Mutating a Nanobody Against Ammonia Monooxygenase

The target is bacterial ammonia monooxygenase, whose sequence here may be only one domain of the protein. The binder is a nanobody, and residues in both are numbered sequentially along the chains shown.

Target sequence: MSKVREIKSSLNETKLLFECPGCGYAHVVDSRWNFNDDFDKPTFSPSVLVNKDDSTRRCHSFVTDGKIRFLDDCYHELAGKTVDLPDLDLDEWE

Starting nanobody sequence: QVQLQESGGGLVQPGGSLRLSCAASGTDVEYAIMGWYRQAPGKERELVASIYPGDFPRYAESVEGRFTISRDNVKNTLYLQMNSLKPEDTAMYYCRDFKSNSWGQGTQVTVSS

Here is the predicted structure of the unmutated complex.
Amino acid sequence: MSKVREIKSSLNETKLLFECPGCGYAHVVDSRWNFNDDFDKPTFSPSVLVNKDDSTRRCHSFVTDGKIRFLDDCYHELAGKTVDLPDLDLDEWE
Amino acid sequence: QVQLQESGGGLVQPGGSLRLSCAASGTDVEYAIMGWYRQAPGKERELVASIYPGDFPRYAESVEGRFTISRDNVKNTLYLQMNSLKPEDTAMYYCRDFKSNSWGQGTQVTVSS
């Protein structure tokens, strides 16, 4: 089961999408990240930082080998923990 | 939990414009993946436009260049601006939140002389 989905914008820009189990929302990365091209056990580098300037919504993580490790500065209950990335349900997405 | 309420449909002449709204509760439209679908009589429901986090829209070929999906994070509302409307755009239009698979009740758009 894929943990990452490739999506293309109307301008043919390619982005990669995964579900964040801490936020309950998807996060999107683009060509600024290195990706190991493994959709089942993704690794992105560098870290994924969402809402950098809003500590009430900040989510900061490393995605390695299909797992997501949350740093302590995350706003949600998984701060400081490592869990598996969820499988995407592709039938419910487009 | 997630509730979606569409509005803004109506009767319009070819070449006209409409703006559809989808008021959301139970999800934050800023971070959600959401879309607009339509269903014409006798046809299957089809995706018209979707929007991803980071303000990243996608469009069906049939509406590209004429329709614009957007959102207002303060009002927690998704929009579909429809320009240069054609009779073939006549359909019931639905808002969808992808993660929860929640749908609105729909708003009718009719493009006729």

Every structure and every binding outcome below is computed from models, not measured.

The first design carries Y52I/R58Y, both in CDR2. Y52 of the binder lies against target residues I7 and L17. The R58 side chain hydrogen-bonds to the backbone of target K8, rests on that residue, and forms a salt bridge with target E94. Carrying Y52I/R58Y, the binder is predicted to bind far worse than the best design so far, which remains the starting nanobody. The model finds no reliable placement for the variant, so there are no new contacts to read. One likely factor is charge: tyrosine cannot replace arginine's salt bridge to E94.

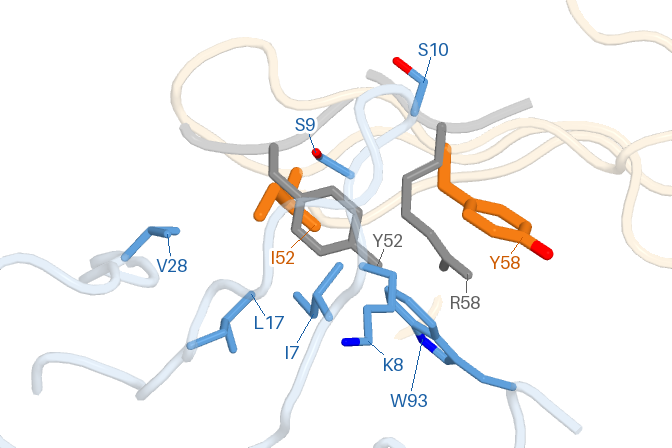
Close-up of Y52I/R58Y, with the old side chains gray, the new ones orange, and target residues including I7, K8, L17 and W93 blue. In every panel, a dashed line is a polar contact in that particular model; the text counts only contacts that most of the models share.

The next design, again from the starting nanobody, combines A32E in CDR1 with Y52D in CDR2. A32 makes only slight contact with target Y25, while Y52 covers I7 and L17. Note re A32E/Y52D: the pair is predicted to weaken affinity for the target severely. No dependable pose emerges. An acidic side chain is a poor match for the greasy I7 and L17, which probably counts against Y52D, though the share owed to A32E is unknown.

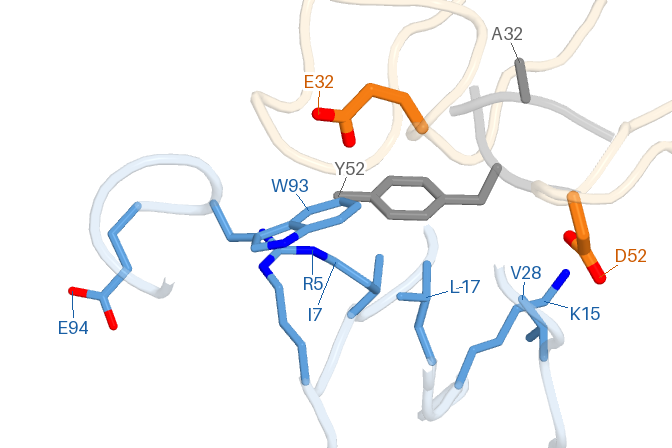
Close-up of Y52D/A32E, with target residues including I7, L17, V28 and W93.

Three mutations come together in Y31D/Y52I/F98V. Y31, in CDR1, rests on target Y25, N51 and R57 and hydrogen-bonds to N51. Y52 sits on I7 and L17, and F98, in CDR3, lies against W93 and E94. Bearing the Y31D/Y52I/F98V substitutions, the binder is predicted to bind the target much less strongly, so the starting nanobody still leads. The model gives no trustworthy position for the new side chains. All three replacements remove an aromatic ring from the interface, a plausible common cause, but the individual effects cannot be separated.

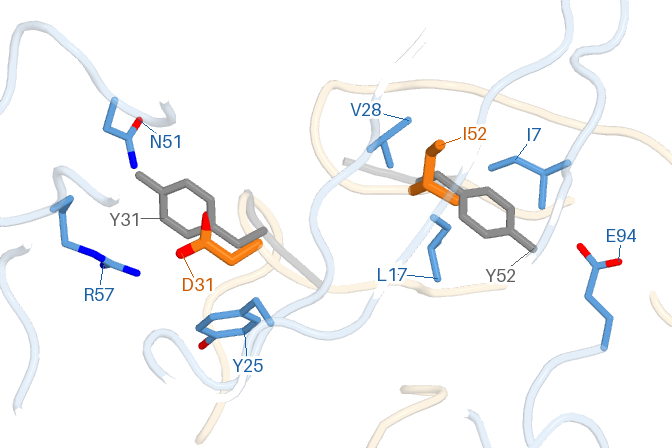
Close-up of Y31D/Y52I laid onto the earlier design's pose, with target residues including I7, L17, Y25, N51 and R57.

In D28Y/Y52L, the CDR1 residue D28 begins with a backbone hydrogen bond to target Y25 and a side-chain salt bridge to target R57. Y52 again contacts I7 and L17. The binder is changed by D28Y/Y52L, and what follows for predicted binding is a large impairment. The pose is too uncertain to show what replaces the old contacts. Tyrosine has no negative charge with which to keep the salt bridge to R57, but Y52L may matter as much or more.

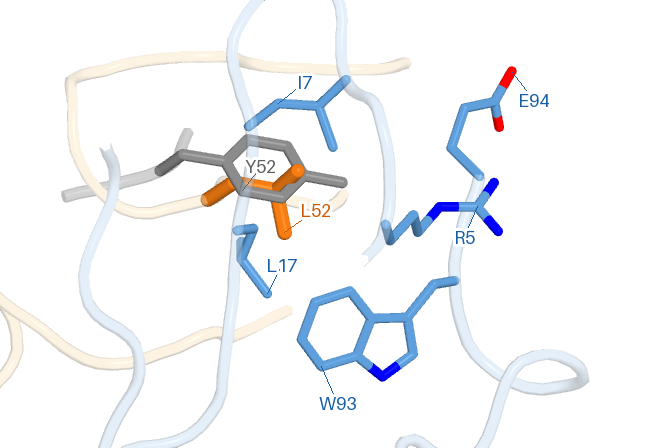
Close-up of Y52L, with target residues including I7, L17, W93 and E94.

The next design carries S50H/F56H, both in CDR2. S50 has no steady contact with the target, whereas F56 spreads over I7, K8, S9 and K15. It is S50H/F56H whose modeled consequences are reported here: binding worsens greatly. Again there is no reliable pose. Histidine is more polar than phenylalanine and may suit the surface around I7 less well, although the pair does not reveal which mutation does the harm.

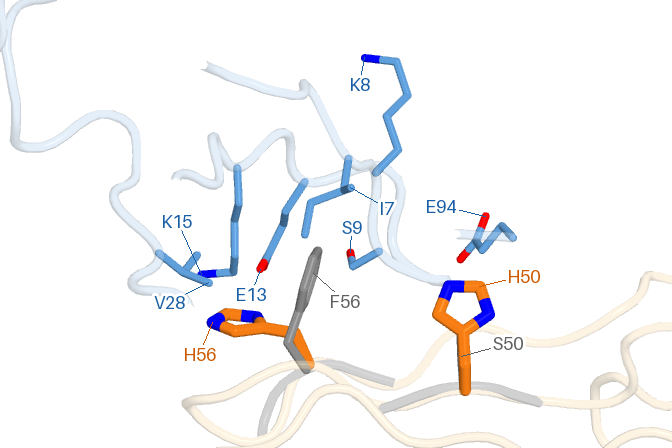
Close-up of F56H/S50H laid onto the earlier design's pose, with target residues including I7, K8, S9 and K15.

S50A changes that same CDR2 position alone, starting from a serine without steady target contact. According to the structural model, S50A increases binding to the target, and it is carried forward. A50 itself only grazes W93. Nearby, binder L47 now lies against E92 and W93, while I33 exchanges W93 for L90. Removing a polar hydroxyl beside the W93 ring may favor this closer nonpolar fit.

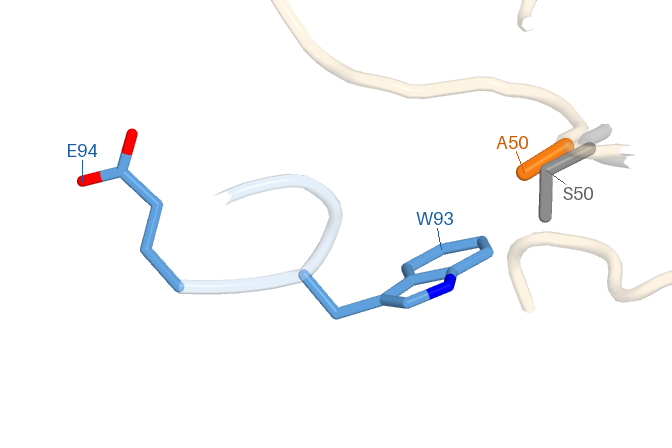
Close-up of S50A, with target residues W93 and E94.

Built on S50A, the next design adds D28I/R58K/F98R. D28 now touches the target only through its backbone hydrogen bond to Y25. The R58 side chain hydrogen-bonds to the backbone of K8 and also rests on K8, S9 and W93; F98 lies against E92. Carrying D28I/R58K/F98R, the binder is predicted to bind about as well as the best design so far, so the three are not carried forward. I28 keeps the backbone hydrogen bond and touches R57, while K58 loses steady contact. R98 forms a salt bridge with E19, hydrogen-bonds to the backbone of D89, and reaches L90 and W93. These gains may offset the losses at position 58.

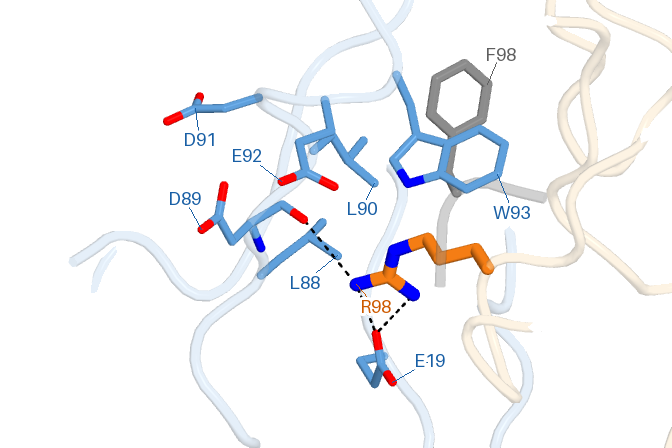
Close-up of F98R, with target residues including E19, D89, L90, E92 and W93.

Y52F is made alone on the S50A design. There, Y52 contacts I7, L17 and E92 and hydrogen-bonds to E92 and W93. Note re Y52F: it is predicted to weaken affinity for the target by a large margin. F52 still covers I7 and L17 and touches W93, but both hydrogen bonds are gone. Since phenylalanine differs from tyrosine only in lacking the hydroxyl, that polar group is probably important here, beyond the ring itself.

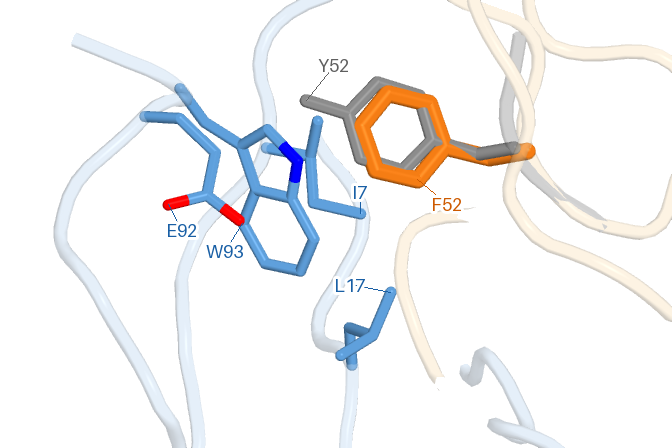
Close-up of Y52F, with target residues I7, L17, E92 and W93.

D28I/P57T/R58K is also made on the S50A design. D28 offers its backbone hydrogen bond to Y25, P57 just brushes S10, and R58 engages K8, S9 and W93. Bearing the D28I/P57T/R58K substitutions, the binder is predicted to bind the target more strongly, and all three mutations are carried forward. I28 keeps the backbone hydrogen bond. T57 gains backbone hydrogen bonding with S10, and K58 now rests on W93 alone. Unlike threonine, proline has no backbone N–H to offer, which may help explain the new bonding, but the benefit belongs to the set.

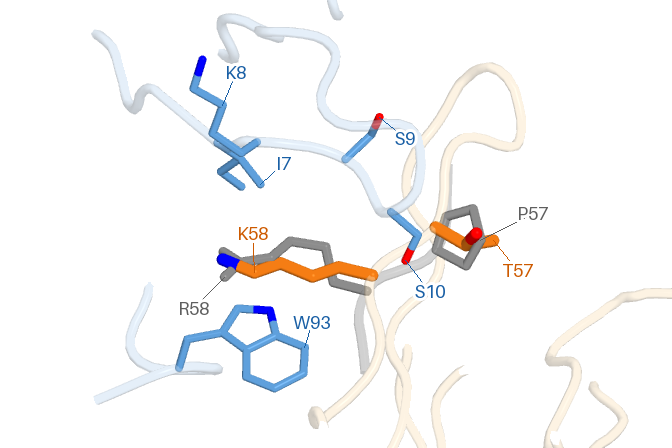
Close-up of R58K/P57T, with target residues I7, K8, S9, S10 and W93.

A32Y/Y52T/F98H follows on this improved design. A32 touches Y25 only slightly, Y52 joins nonpolar contacts at I7 and L17 to hydrogen bonds with E92 and W93, and F98 meets E92. The binder is changed by A32Y/Y52T/F98H, and what follows for predicted binding is severe impairment. No clear pose remains. Threonine is too small to replace tyrosine's broad ring, a likely contributor among three simultaneous changes.

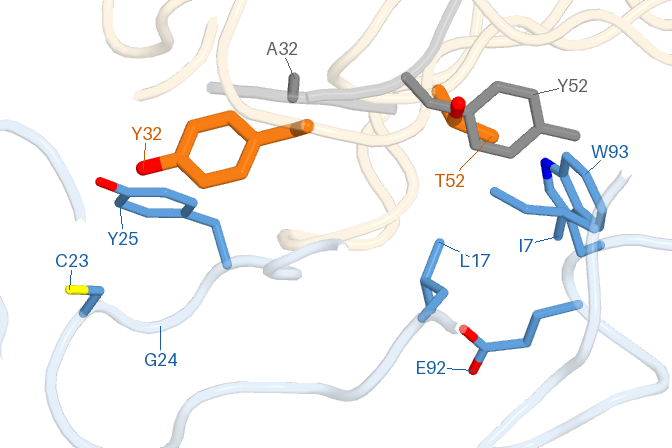
Close-up of Y52T/A32Y, with target residues including I7, L17, Y25, E92 and W93.

In Y31A/A50M/Y52L, Y31 rests on Y25 and R57, A50 on W93, and Y52 on I7, L17 and E92, with hydrogen bonds to E92 and W93. It is Y31A/A50M/Y52L whose modeled consequences are reported here: binding worsens greatly. A31 retains only Y25, M50 adds contact with E92, and L52 keeps I7 but loses L17 and both hydrogen bonds. The R96 salt bridge to D91 also disappears. Leucine cannot make tyrosine's side-chain hydrogen bonds, one probable cost within this group.

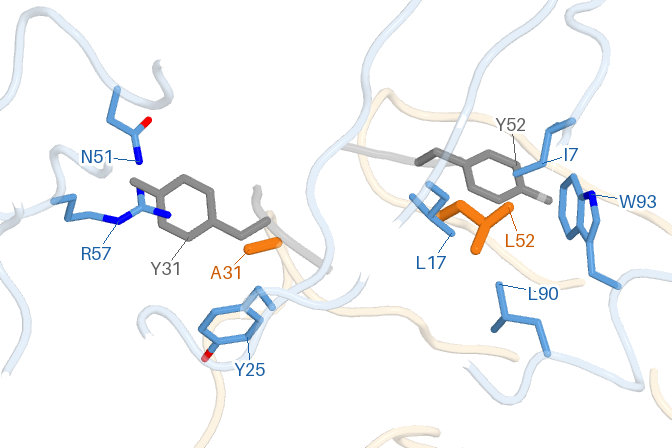
Close-up of Y52L/Y31A, with target residues including I7, L17, Y25, R57 and W93.

K58Y tests a single position in CDR2, where K58 lies against W93. According to the structural model, K58Y greatly decreases binding to the target. Y58 shifts to K8, and losses appear elsewhere: I33 leaves L90, L47 leaves E92, and Y52 loses its hydrogen bond to E92. The mutation also removes a positive charge near the target's acidic end, which may contribute.

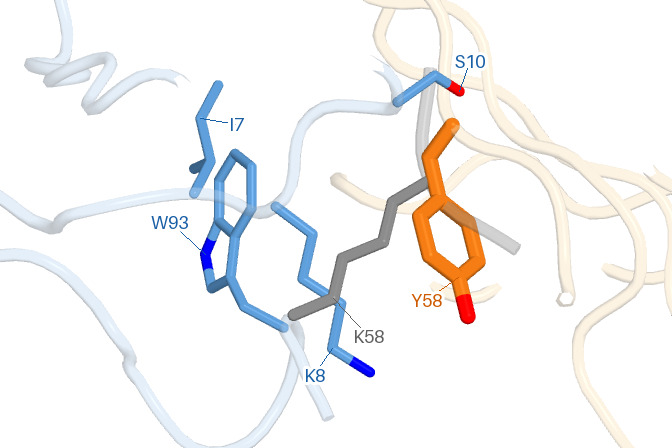
Close-up of K58Y, with target residues I7, K8, S10 and W93.

P53S/R96D pairs CDR2 with CDR3. P53 sits against A26 and V28, and R96 forms a salt bridge with D91. Carrying P53S/R96D, the binder is predicted to bind far worse than the best design so far, which still has I28, A50, T57 and K58. The pose is unreliable. Aspartate at position 96 would place negative charge near the acidic D91, a probable source of repulsion, while the effect of P53S remains unresolved.

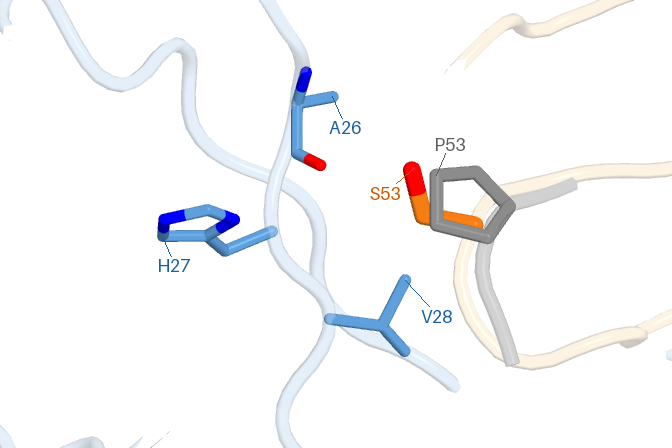
Close-up of P53S laid onto the earlier design's pose, with target residues A26, H27 and V28.

F56S/R96K changes the same two loops. F56 covers I7, S9, K15 and V28, while R96 pairs with D91. Note re F56S/R96K: the combination is predicted to weaken affinity for the target severely. S56 makes only faint contact with I7, K8, S9 and K15, whereas K96 still forms a salt bridge, now with E92. Serine's small, polar side chain probably leaves much of the phenylalanine's nonpolar contact unfilled.

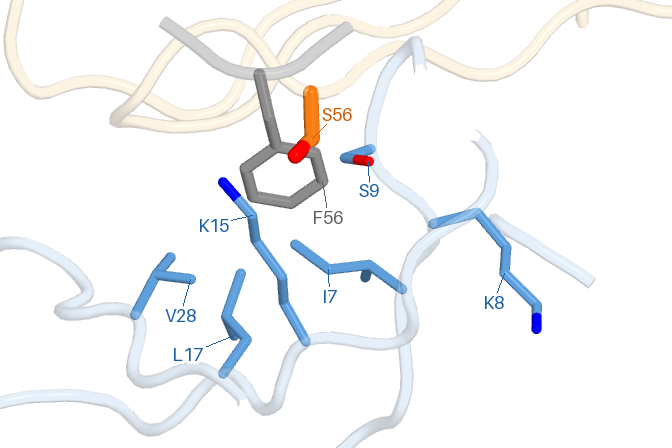
Close-up of F56S, with target residues including I7, S9, K15, L17 and V28.

A32V/Y52V/P53F alters three neighboring parts of the binding surface: A32 near Y25, Y52 over I7, L17 and E92 with hydrogen bonds to E92 and W93, and P53 against A26 and V28. Bearing the A32V/Y52V/P53F substitutions, the binder is predicted to bind the target much less strongly. No firm pose is available. Valine lacks the hydroxyl needed for Y52's side-chain hydrogen bonds, but the separate effects of A32V and P53F stay hidden.

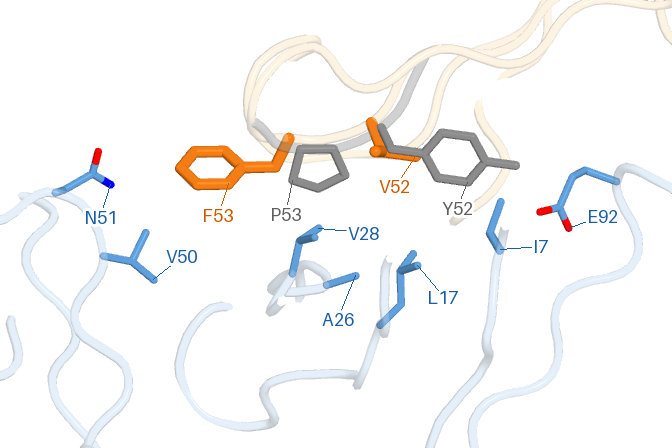
Close-up of Y52V/P53F laid onto the earlier design's pose, with target residues including I7, L17, A26, V28 and E92.

E30R/Y59D joins a CDR1 mutation to one in CDR2. E30 has no steady target contact, and Y59 lies against S10. The binder is changed by E30R/Y59D, and what follows for predicted binding is enhancement; both mutations are carried forward. R30 lightly meets N51, and D59 has only slight contact with S10 and W93. Elsewhere, A60 reaches W93 and F98 reaches L90. These modest contacts do not settle which mutation helps, or why.

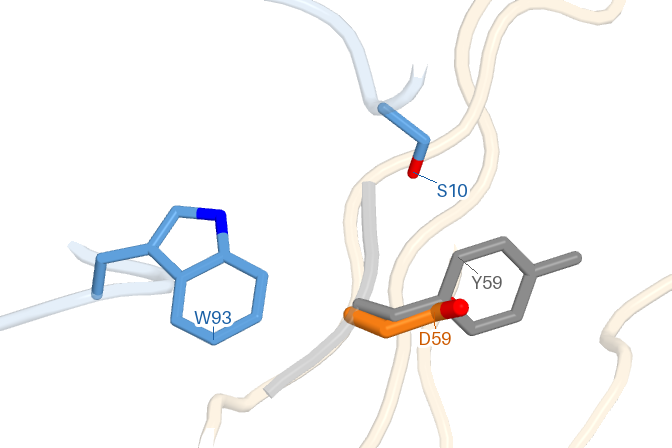
Close-up of Y59D, with target residues S10 and W93.

F56A is made alone on this newest design, where F56 covers I7, S9, K15 and V28. It is F56A whose modeled consequences are reported here: binding worsens. A56 touches only K15. I33 and P53 pick up contact with L17, but T27 loses its hydrogen bond to Y25. The small alanine probably cannot fill the nonpolar space that the phenylalanine occupied.

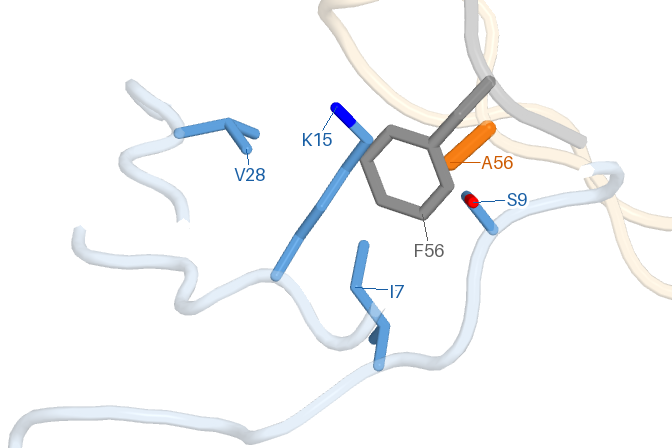
Close-up of F56A, with target residues I7, S9, K15 and V28.

The best design overall is therefore the one carrying D28I/E30R/S50A/P57T/R58K/Y59D relative to the start. It is predicted to bind far better than the starting nanobody, with a confidently modeled interface.

Final nanobody sequence: QVQLQESGGGLVQPGGSLRLSCAASGTIVRYAIMGWYRQAPGKERELVAAIYPGDFTKDAESVEGRFTISRDNVKNTLYLQMNSLKPEDTAMYYCRDFKSNSWGQGTQVTVSS

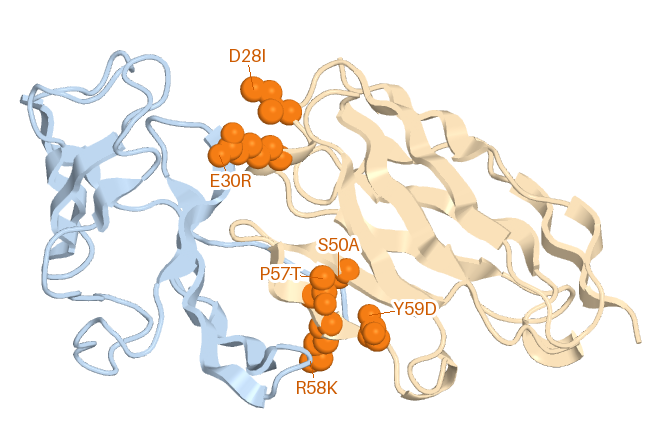
The whole final complex, with the target pale blue, the binder pale orange, and the side chains that differ from the start shown as orange spheres.

The predictions favor a binder that matches both the nonpolar and the charged parts of this target. Position 52 carries the clearest lesson: keep tyrosine, whose ring covers I7 and L17 and whose side chain can hydrogen-bond near E92 and W93. Y52F alone is costly, and every other replacement tried there accompanies a large predicted loss, though always with other mutations. Position 56 favors phenylalanine over I7, S9, K15 and V28; alanine alone is worse, and the serine and histidine variants agree without isolating the effect.

Near W93, a small nonpolar residue at position 50 is favored over serine. Position 58 favors lysine over tyrosine in the improved design, but the change from arginine to lysine was never tested alone. At position 96, a positive charge suits acidic D91 and E92; aspartate looks unwise, though its test also included P53S. K99, never varied, holds a salt bridge to E19, so a positive charge is sensible there too.

Other lessons are softer. Y31 spans Y25, N51 and R57 and is worth keeping, although its replacements were never isolated. Position 98 accepts arginine in one combination without net loss, so an aromatic ring may not be essential there. The gains from D28I, P57T and R58K belong to the group, as do those from E30R and Y59D. What the predictions most clearly advise against is trimming the large side chains at positions 52 and 56, or removing the tyrosine hydroxyl at 52.